# Recognition of a proline-bearing surface of GINS protein PSF2 by a nanobody

A proline sits at the centre of this site, where a loop of the target runs into a β-strand, and offers its rigid, nonpolar ring as a surface for other side chains to rest against. The target is DNA replication complex GINS protein PSF2 from Neoptera, possibly a single domain of it, and the binder is a nanobody (VHH). All structures and binding effects described here are computed predictions, not experimental observations.

Target sequence: MDPYEVEFIGENRIISVIPNFSYDKIYLICGEFGPFRAGLPINVPLWLAMMLKQKQKCRIVPPDWMELDTLENIKEEEKRSRFFTKMPNEHYMVEAKLILGAASEDVPNAAEIKTIIKDIWDIRMSKLRTSMDALMKSGGGYGRLDHLTMMEINSAKPLLPSAMDYLLQIQKKAQQRVQQPSALNTSTFSQSGSSQNT

Starting nanobody: EVQLLESGGGEVQPGGSLRLSCAASGFTVSSYIMSWYRQAPGKQREWVSVITKGGSTFYAESVKGRFTISRDNAKNTLYLQMSSLRAEDTAVYYCTSHSRSEYDPYRYRSYWGQGTLVTVKP

Modelled complex:
Amino acid sequence: MDPYEVEFIGENRIISVIPNFSYDKIYLICGEFGPFRAGLPINVPLWLAMMLKQKQKCRIVPPDWMELDTLENIKEEEKRSRFFTKMPNEHYMVEAKLILGAASEDVPNAAEIKTIIKDIWDIRMSKLRTSMDALMKSGGGYGRLDHLTMMEINSAKPLLPSAMDYLLQIQKKAQQRVQQPSALNTSTFSQSGSSQNT
Amino acid sequence: EVQLLESGGGEVQPGGSLRLSCAASGFTVSSYIMSWYRQAPGKQREWVSVITKGGSTFYAESVKGRFTISRDNAKNTLYLQMSSLRAEDTAVYYCTSHSRSEYDPYRYRSYWGQGTLVTVKP
Repeated sequence: MDPYEVEFIGENRIISVIPNFSYDKIYLICGEFGPFRAGLPINVPLWLAMMLKQKQKCRIVPPDWMELDTLENIKEEEKRSRFFTKMPNEHYMVEAKLILGAASEDVPNAAEIKTIIKDIWDIRMSKLRTSMDALMKSGGGYGRLDHLTMMEINSAKPLLPSAMDYLLQIQKKAQQRVQQPSALNTSTFSQSGSSQNT
Repeated sequence: EVQLLESGGGEVQPGGSLRLSCAASGFTVSSYIMSWYRQAPGKQREWVSVITKGGSTFYAESVKGRFTISRDNAKNTLYLQMSSLRAEDTAVYYCTSHSRSEYDPYRYRSYWGQGTLVTVKP
């Protein structure tokens, strides 16, 4: 499991599982979970679902949005709009990657779902490239680029871990520039009566 | 308004087969997680099988390979095809449906039928 999947799991997304065991409520520092009853669906954090599935202690109930008709509608709306449209959640690609990687046998039409999610990602990456190209051609300052880059990077998180690494690095660099440029410019400017004339 | 009515129970010899039906009303069987449970006399209720909204099926180890859960959306009916029946399969079989609770993220609300008796004679 790569670092970005670990960071996503730490965000406590809820998913349904069907355990094959029974166990009384368990108490952890991060919360209480259960009780578990064999065959009875229960909502748990995604990290717990992945642990139980790895040990073959449950079946995953896919999120309602991981369904062919739903994803086809999302894809068509994304194709029609020149703007980014609403996704099932902010982390839908990583959630789908984790579920399809660990529990594809629990997902009806898993191969087709994987393909549609990739198609949606490709459409959104094409829009992102076009938007960035248009912004650069309009001669917008760093403020315009930073604003669009931050919002679009967050909405374009990839299905694949390596593309996620690239976007995360861009997001961190953009946040670093936004948080620090005033302090650096102010220090330089405090002494800069000499530098700018100067 | 949510109602589940089981049928198809009866007496059968060891090794025989039965098909249980559960007619649903007040909801669509494909919209909920649907399950079969059973309770033998003097024993705790136990899970038998489940079918998810998306059609994935899961079975208790004691019935895997012998029982098949299915649904017919046009008839709004859940089925349990039982084969290779054994004396330990004698129980009242219950149809259930499960919807997610809006108030507790770790709970489901379950609806239960009245049950249908299956007896496997020795």

Numbering runs sequentially along each chain and follows no antibody scheme. In the starting model, the central proline, target Pro41, is flanked by binder Ile33 of CDR1 and His98 and Tyr108 of CDR3. CDR2 covers a neighbouring patch around target Ile18 and Arg59, and its Lys53 forms a salt bridge with target Asp64. Each variant is made from the reference, the best design up to that point, and is compared with it. All replacements are in the binder.

## 1. p.Tyr108Phe

The CDR3 replacement p.Tyr108Phe is predicted to leave binding essentially unchanged. Tyrosine donates or accepts a hydrogen bond at target Ser16 and lies against Ser16, Pro41, Ile42 and Asn43. Phenylalanine retains only the packing with Pro41 and Asn43, which suggests that the hydroxyl adds little. The starting design remains the reference.

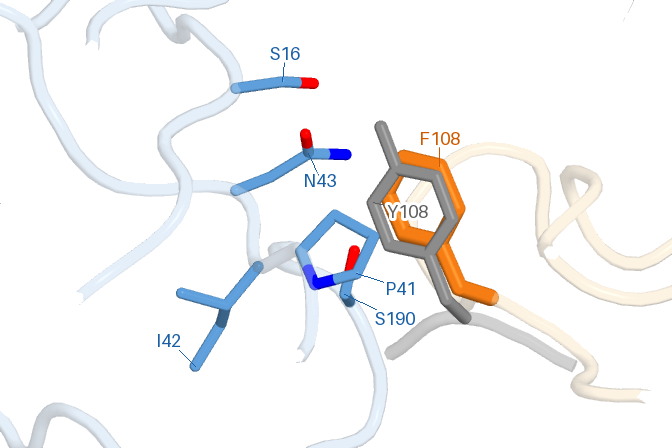
The p.Tyr108Phe site near target Ser16, Pro41, Ile42 and Asn43, with the old side chain in gray overlaid on the new pose, the new one in orange and target residues in blue. Only one of the repeated predictions is pictured each time, with dashes for its possible hydrogen bonds; the discussion ignores those that don't recur across predictions.

## 2. p.Thr52Tyr

With p.Thr52Tyr in CDR2, the nanobody is expected to be a much weaker binder. Threonine only grazes target Ile18 and Val61, and the variant cannot be placed reliably on the target. Light contact need not mean spare room, and the large ring may crowd this patch. Threonine stays.

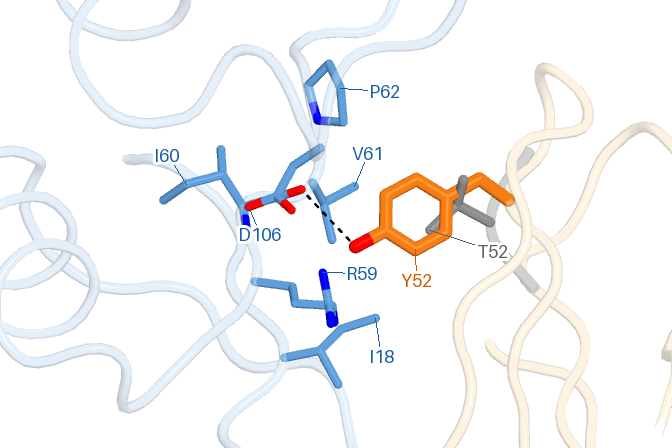
The p.Thr52Tyr site beside target Ile18, Arg59, Val61 and Asp106.

## 3. p.Arg100Gly

In CDR3, p.Arg100Gly is predicted to diminish binding and is not kept. Arginine merely brushes target Ser16 and Asn43, and the variant has no dependable bound model, so the contacts do not explain the loss. One possibility is that glycine makes the loop too flexible.

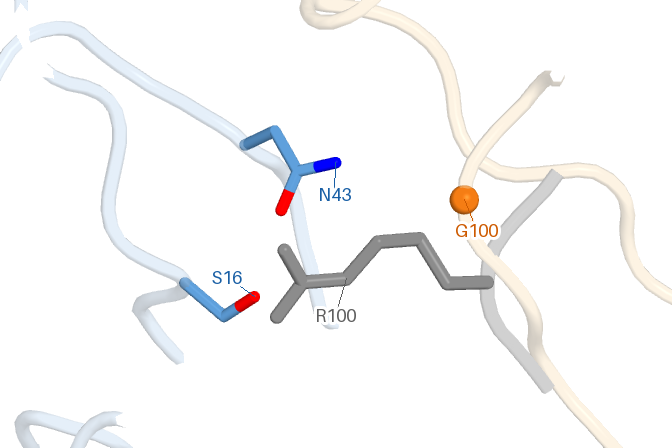
The p.Arg100Gly site with target Ser16 and Asn43.

## 4. p.Phe58Asp + p.Tyr108Leu

Combining p.Phe58Asp in CDR2 with p.Tyr108Leu in CDR3 is predicted to diminish binding sharply. In the reference, binder Phe58 rests on target Ile18, Arg59 and Asp106, while binder Tyr108 covers the region around target Pro41. The variant's position is uncertain. Losing either ring could cost packing, and aspartate would bring a negative charge close to target Asp106, but these effects cannot be separated. Neither replacement is retained.

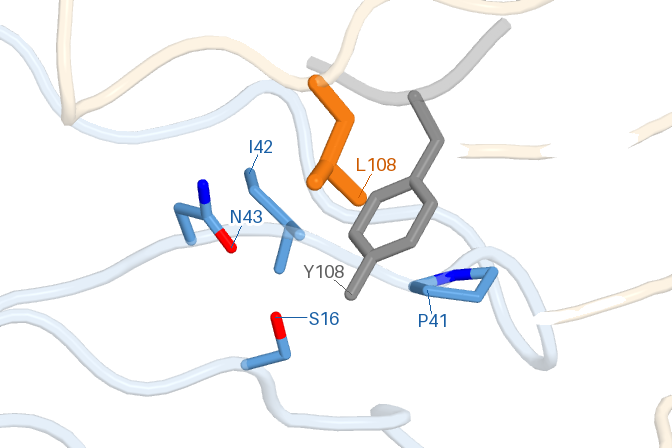
The p.Tyr108Leu site with target Ser16, Pro41, Ile42 and Asn43.

## 5. p.Ser35Gln + p.Gly54Tyr

The variant carrying p.Ser35Gln in CDR1 and p.Gly54Tyr in CDR2 is expected to be a weaker binder. The serine makes glancing contact with target Gly39, as does the glycine with target Pro108, and no convincing arrangement emerges once both are enlarged. Crowding at either position is plausible. The reference stands.

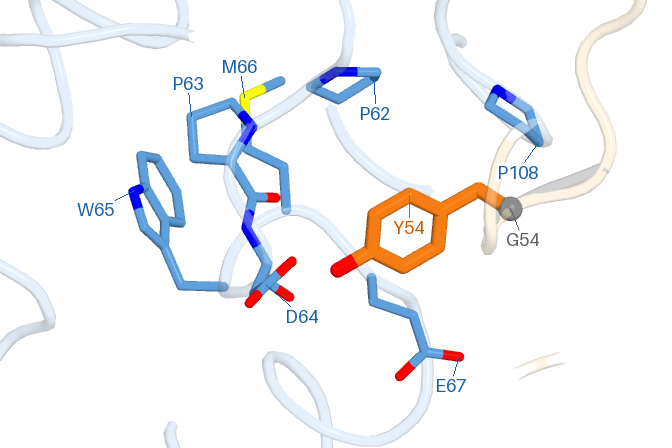
The p.Gly54Tyr replacement superimposed on the reference pose, near target Pro62, Asp64, Glu67 and Pro108.

## 6. p.Ser99Val + p.Arg107Pro

Together, the CDR3 replacements p.Ser99Val and p.Arg107Pro are predicted to boost binding. Position 99 has no persistent contact with the target before or after. At 107, an arginine that hardly reaches target Asn43 gives way to a proline seated against Ile42 and Asn43.

The wider interface also shifts. In the binder's framework, Tyr37 gains a hydrogen bond to the backbone of target Ala38, and Trp47 gains packing with target Asn20. Hydrogen bonds from binder Ser56 to target Asp106 and from the backbone of binder Pro105 to target Asn43 disappear, as does the contact of binder Tyr108 with target Ile42. Proline and β-branched valine may both stiffen the loop in a suitable shape, although neither can be credited alone. This variant becomes the reference.

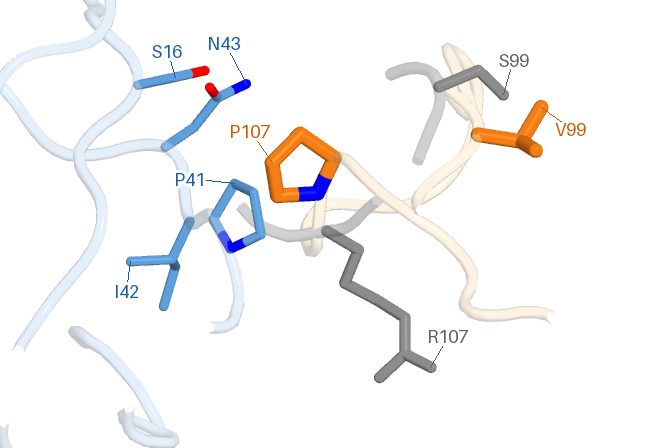
The p.Ser99Val + p.Arg107Pro sites with target Ser16, Pro41, Ile42 and Asn43.

## 7. p.His98Tyr

A nanobody with p.His98Tyr in CDR3 is expected to be a stronger binder. Histidine lies against target Pro41. Tyrosine preserves that contact, extends it to Leu40 and forms a hydrogen bond with the backbone of Gly39. The longer side chain appears well matched to a target loop that presents both nonpolar side chains and accessible backbone groups. Tyr98 is carried forward.

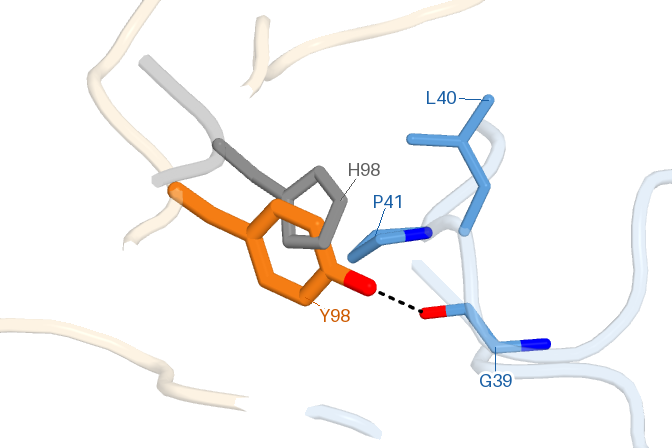
The p.His98Tyr site against target Gly39, Leu40 and Pro41.

## 8. p.Phe58Val

The CDR2 replacement p.Phe58Val is predicted to diminish binding greatly. In the current reference, phenylalanine spans target Asn20, Cys58 and Arg59, whereas the valine variant finds no well-defined pose. Since valine is also hydrophobic, the reach and flat face of the ring probably matter. Phenylalanine is kept.

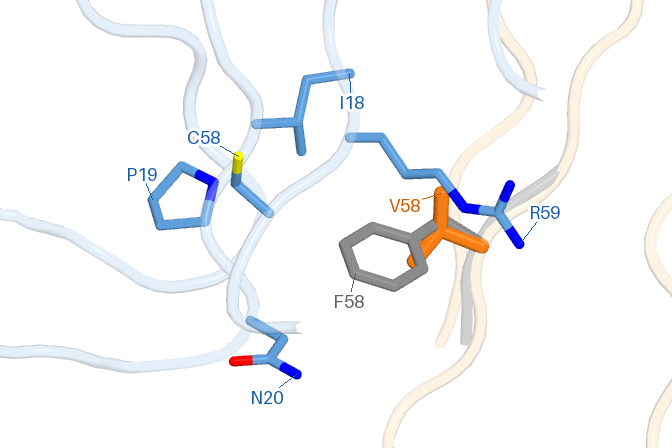
The p.Phe58Val replacement overlaid on the reference pose, with target Ile18, Asn20, Cys58 and Arg59.

## 9. p.Tyr106Met + p.Pro107Phe

Pairing p.Tyr106Met with p.Pro107Phe in CDR3 is expected to give a far weaker binder. Binder Tyr106, which initially lay along target Asn43 to Pro45, now hydrogen-bonds to the backbone of target Pro35 and rests on Leu40 and Ile42. Binder Pro107 fits against target Pro41, Ile42 and Asn43. The variant, which cannot be positioned with confidence, lacks both the phenol and the backbone constraint, and either loss could be responsible. It is set aside.

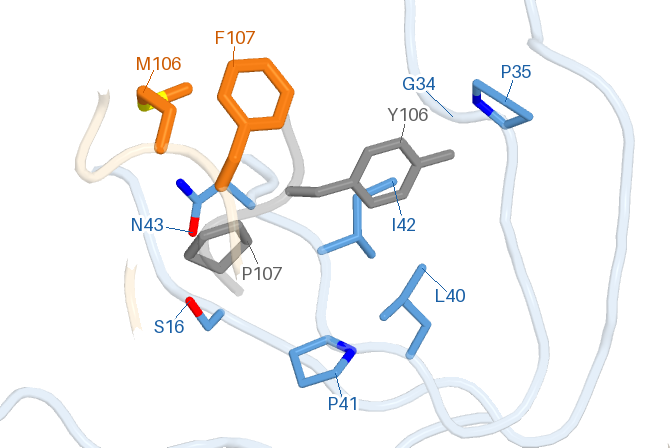
The p.Tyr106Met + p.Pro107Phe replacements on the reference pose, near target Pro35 and Leu40 to Asn43.

## 10. p.Pro105Glu

Introducing p.Pro105Glu into CDR3 is predicted to diminish binding severely. Proline packs against target Ile42, and in this reference its backbone is hydrogen-bonded to that of target Asn43. Glutamate only skims these residues. A flexible, charged side chain probably suits the isoleucine poorly and may let the backbone drift from the target strand. Proline remains.

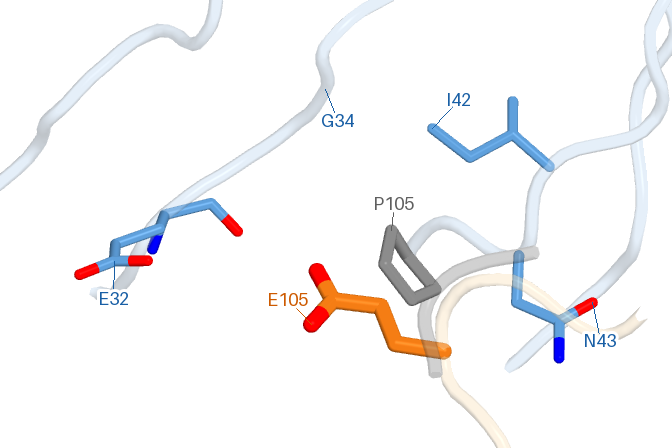
The p.Pro105Glu site with target Glu32, Gly34, Ile42 and Asn43.

## 11. p.Tyr106Val

The p.Tyr106Val variant is expected to be a much weaker binder and is discarded. Its bound geometry is unresolved, but valine has no hydroxyl to offer the backbone of target Pro35 and is probably too short to cover Leu40 and Ile42 as tyrosine does.

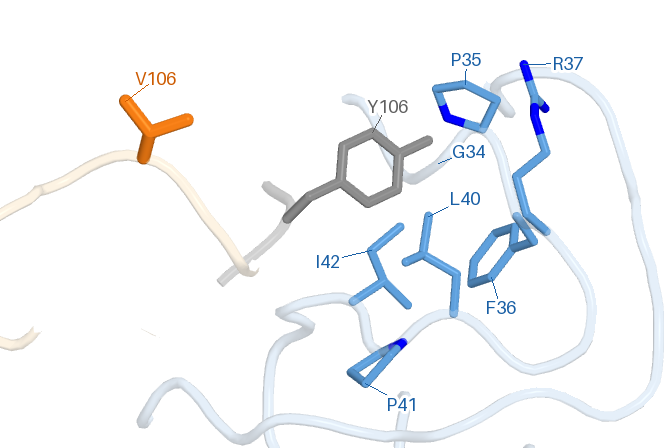
The p.Tyr106Val replacement placed on the reference pose, with target Pro35, Leu40 and Ile42.

## 12. p.Pro105Glu + p.Tyr108Phe

In combination, p.Pro105Glu and p.Tyr108Phe are predicted to diminish binding markedly. The reference sets binder Pro105 against target Ile42 and Asn43, and binder Tyr108 against target Pro41, while the variant yields no trustworthy pose. Glutamate is the likelier cause, because it has a similar effect alone in variant 10, whereas phenylalanine is neutral in the starting design. The reference is unchanged.

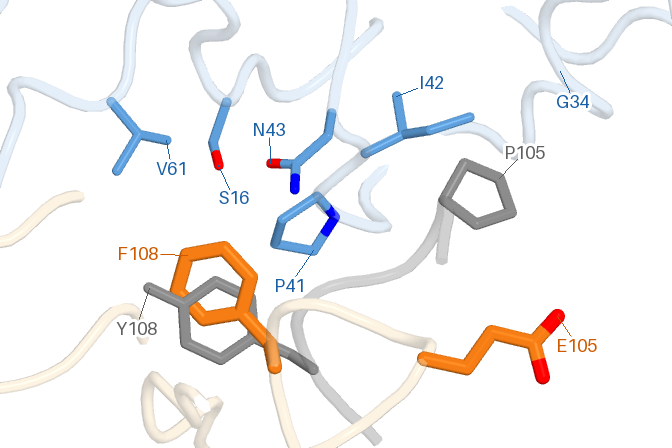
The p.Pro105Glu + p.Tyr108Phe sites with target Ser16, Pro41, Ile42 and Asn43.

## 13. p.Tyr106Trp + p.Pro107Gln

With p.Tyr106Trp and p.Pro107Gln, the nanobody is expected to be a far weaker binder, and its placement is uncertain. Tryptophan is aromatic but bulkier than tyrosine and may not reproduce the hydrogen bond to target Pro35. Glutamine lacks the compact ring that fits along target Pro41 to Asn43. Their separate contributions are unknown, and neither is adopted.

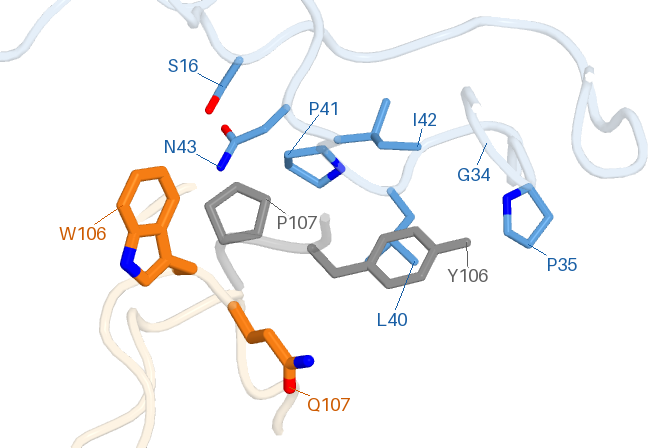
The p.Tyr106Trp + p.Pro107Gln replacements on the reference pose, beside target Pro35 and Leu40 to Asn43.

## 14. p.Tyr106Leu

The replacement p.Tyr106Leu is predicted to diminish binding steeply. Where tyrosine connects target Pro35, Leu40 and Ile42, leucine makes no lasting contact with the target. Hydrophobic character alone thus seems insufficient at this CDR3 position, and tyrosine stays.

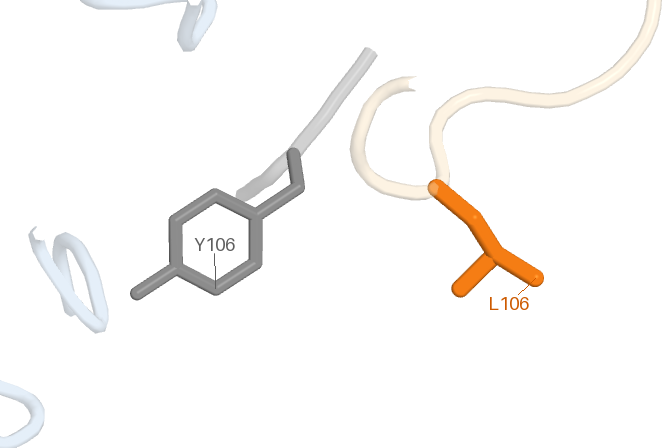
The p.Tyr106Leu site, with the reference binder superimposed on the variant's pose.

## 15. p.Tyr106Met

On its own, p.Tyr106Met is expected to make a much weaker binder and is not retained. No reliable pose results even with binder Pro107 intact. Methionine is long and adaptable, but like valine and leucine it supplies neither a ring for target Leu40 and Ile42 nor a hydroxyl for Pro35. These variants do not reveal which feature matters more.

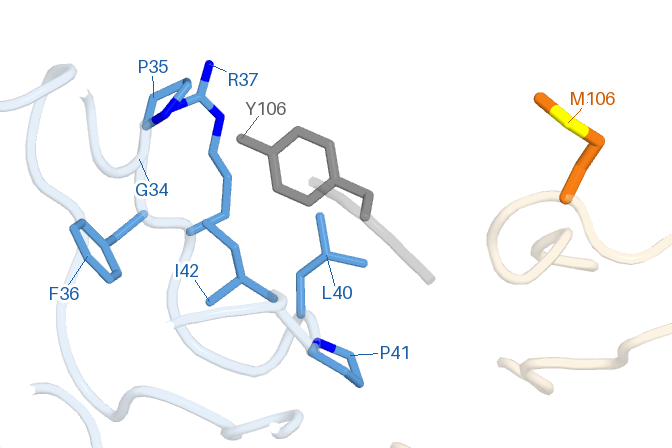
The p.Tyr106Met replacement overlaid on the reference pose, near target Pro35, Leu40 and Ile42.

## 16. p.Ser56Ile

In CDR2, p.Ser56Ile is predicted to boost binding. Serine, no longer making its original hydrogen bond, has only marginal contact with target Glu105, Asp106 and Pro108. Isoleucine settles against Asp106 and Pro108, so the gain plausibly comes from added nonpolar surface meeting the proline ring. The variant becomes the reference.

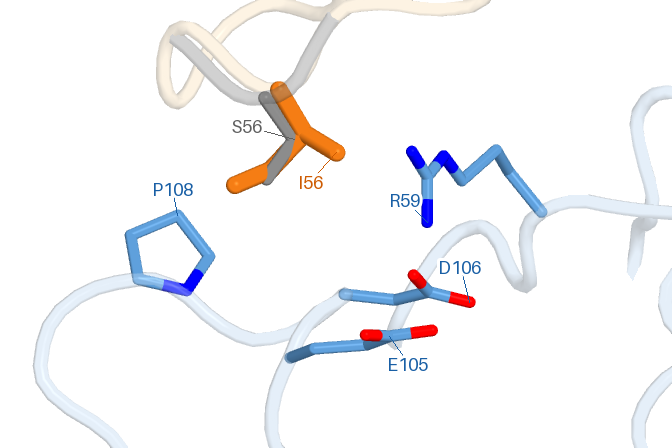
The p.Ser56Ile site with target Arg59, Glu105, Asp106 and Pro108.

## 17. p.Pro105Glu

Applied to the reference containing Ile56, p.Pro105Glu is predicted to diminish binding. Packing with target Ile42 and the backbone hydrogen bond to Asn43 both vanish. Further away, binder Arg100 loses the salt bridge it makes to target Asp64 in this reference, and binder Tyr106 loses its hydrogen bond and packing with target Pro35. Binder Ile33 gains contact with target Pro41, apparently too little to compensate. The spread of losses suggests that Pro105 helps organize CDR3, and it is kept.

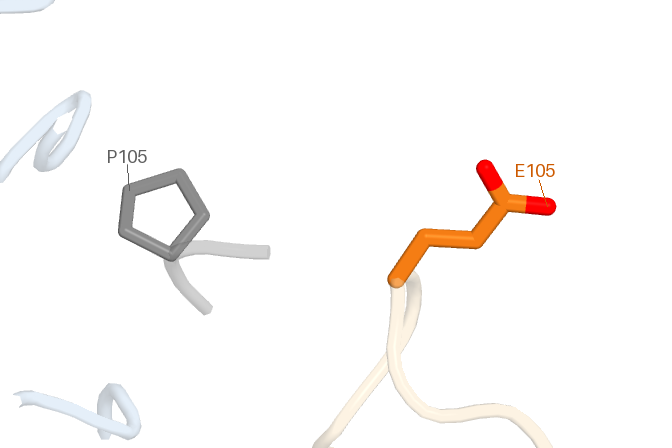
The p.Pro105Glu site, with the reference binder overlaid on the variant's pose.

## The resulting design

The best design is variant 16, which carries p.Ser56Ile + p.His98Tyr + p.Ser99Val + p.Arg107Pro. It is expected to be a much stronger binder than the starting nanobody, and its interface is modelled with confidence.

Final nanobody: EVQLLESGGGEVQPGGSLRLSCAASGFTVSSYIMSWYRQAPGKQREWVSVITKGGITFYAESVKGRFTISRDNAKNTLYLQMSSLRAEDTAVYYCTSYVRSEYDPYPYRSYWGQGTLVTVKP

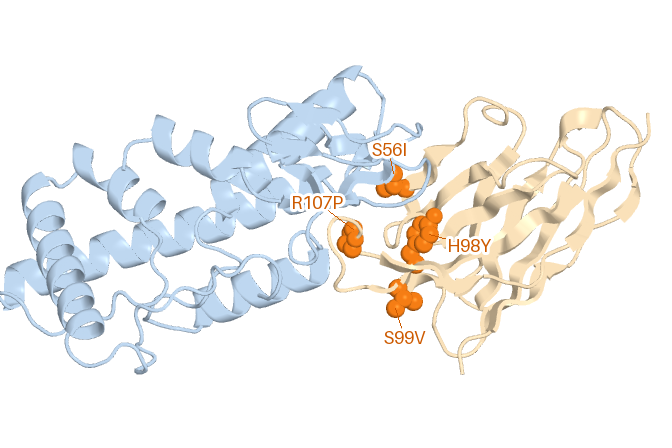
The whole final complex, with the target in pale blue, the binder in pale orange and side chains that differ from the start as orange spheres.

## What this target asks of a binder

The predictions favor a CDR3 rich in rings along target Gly39 to Asn43. Tyrosines at binder positions 98 and 106 combine nonpolar packing with hydrogen bonds to the target backbone, at Gly39 and Pro35 respectively. Prolines at binder positions 105 and 107 lie along the target strand, although the benefit of Pro107 is seen only together with Val99. Binder position 108 meets target Pro41 and, at least in the starting design, accepts tyrosine or phenylalanine.

In CDR2, the models favor phenylalanine at 58, spread across target Ile18, Asn20, Cys58 and Arg59, and isoleucine at 56, against target Asp106 and Pro108. Binder Lys53 and Arg100 pair with target Asp64. Packing by binder Ile33, Trp47 and Val50 and a backbone hydrogen bond from binder Thr57 complete the interface, though no variant tests these positions or Lys53.

The predictions argue against aliphatic side chains at binder position 106, valine at 58, glutamate at 105, glycine at 100 and a bulky ring at 52, as well as against enlarging 35 and 54 together.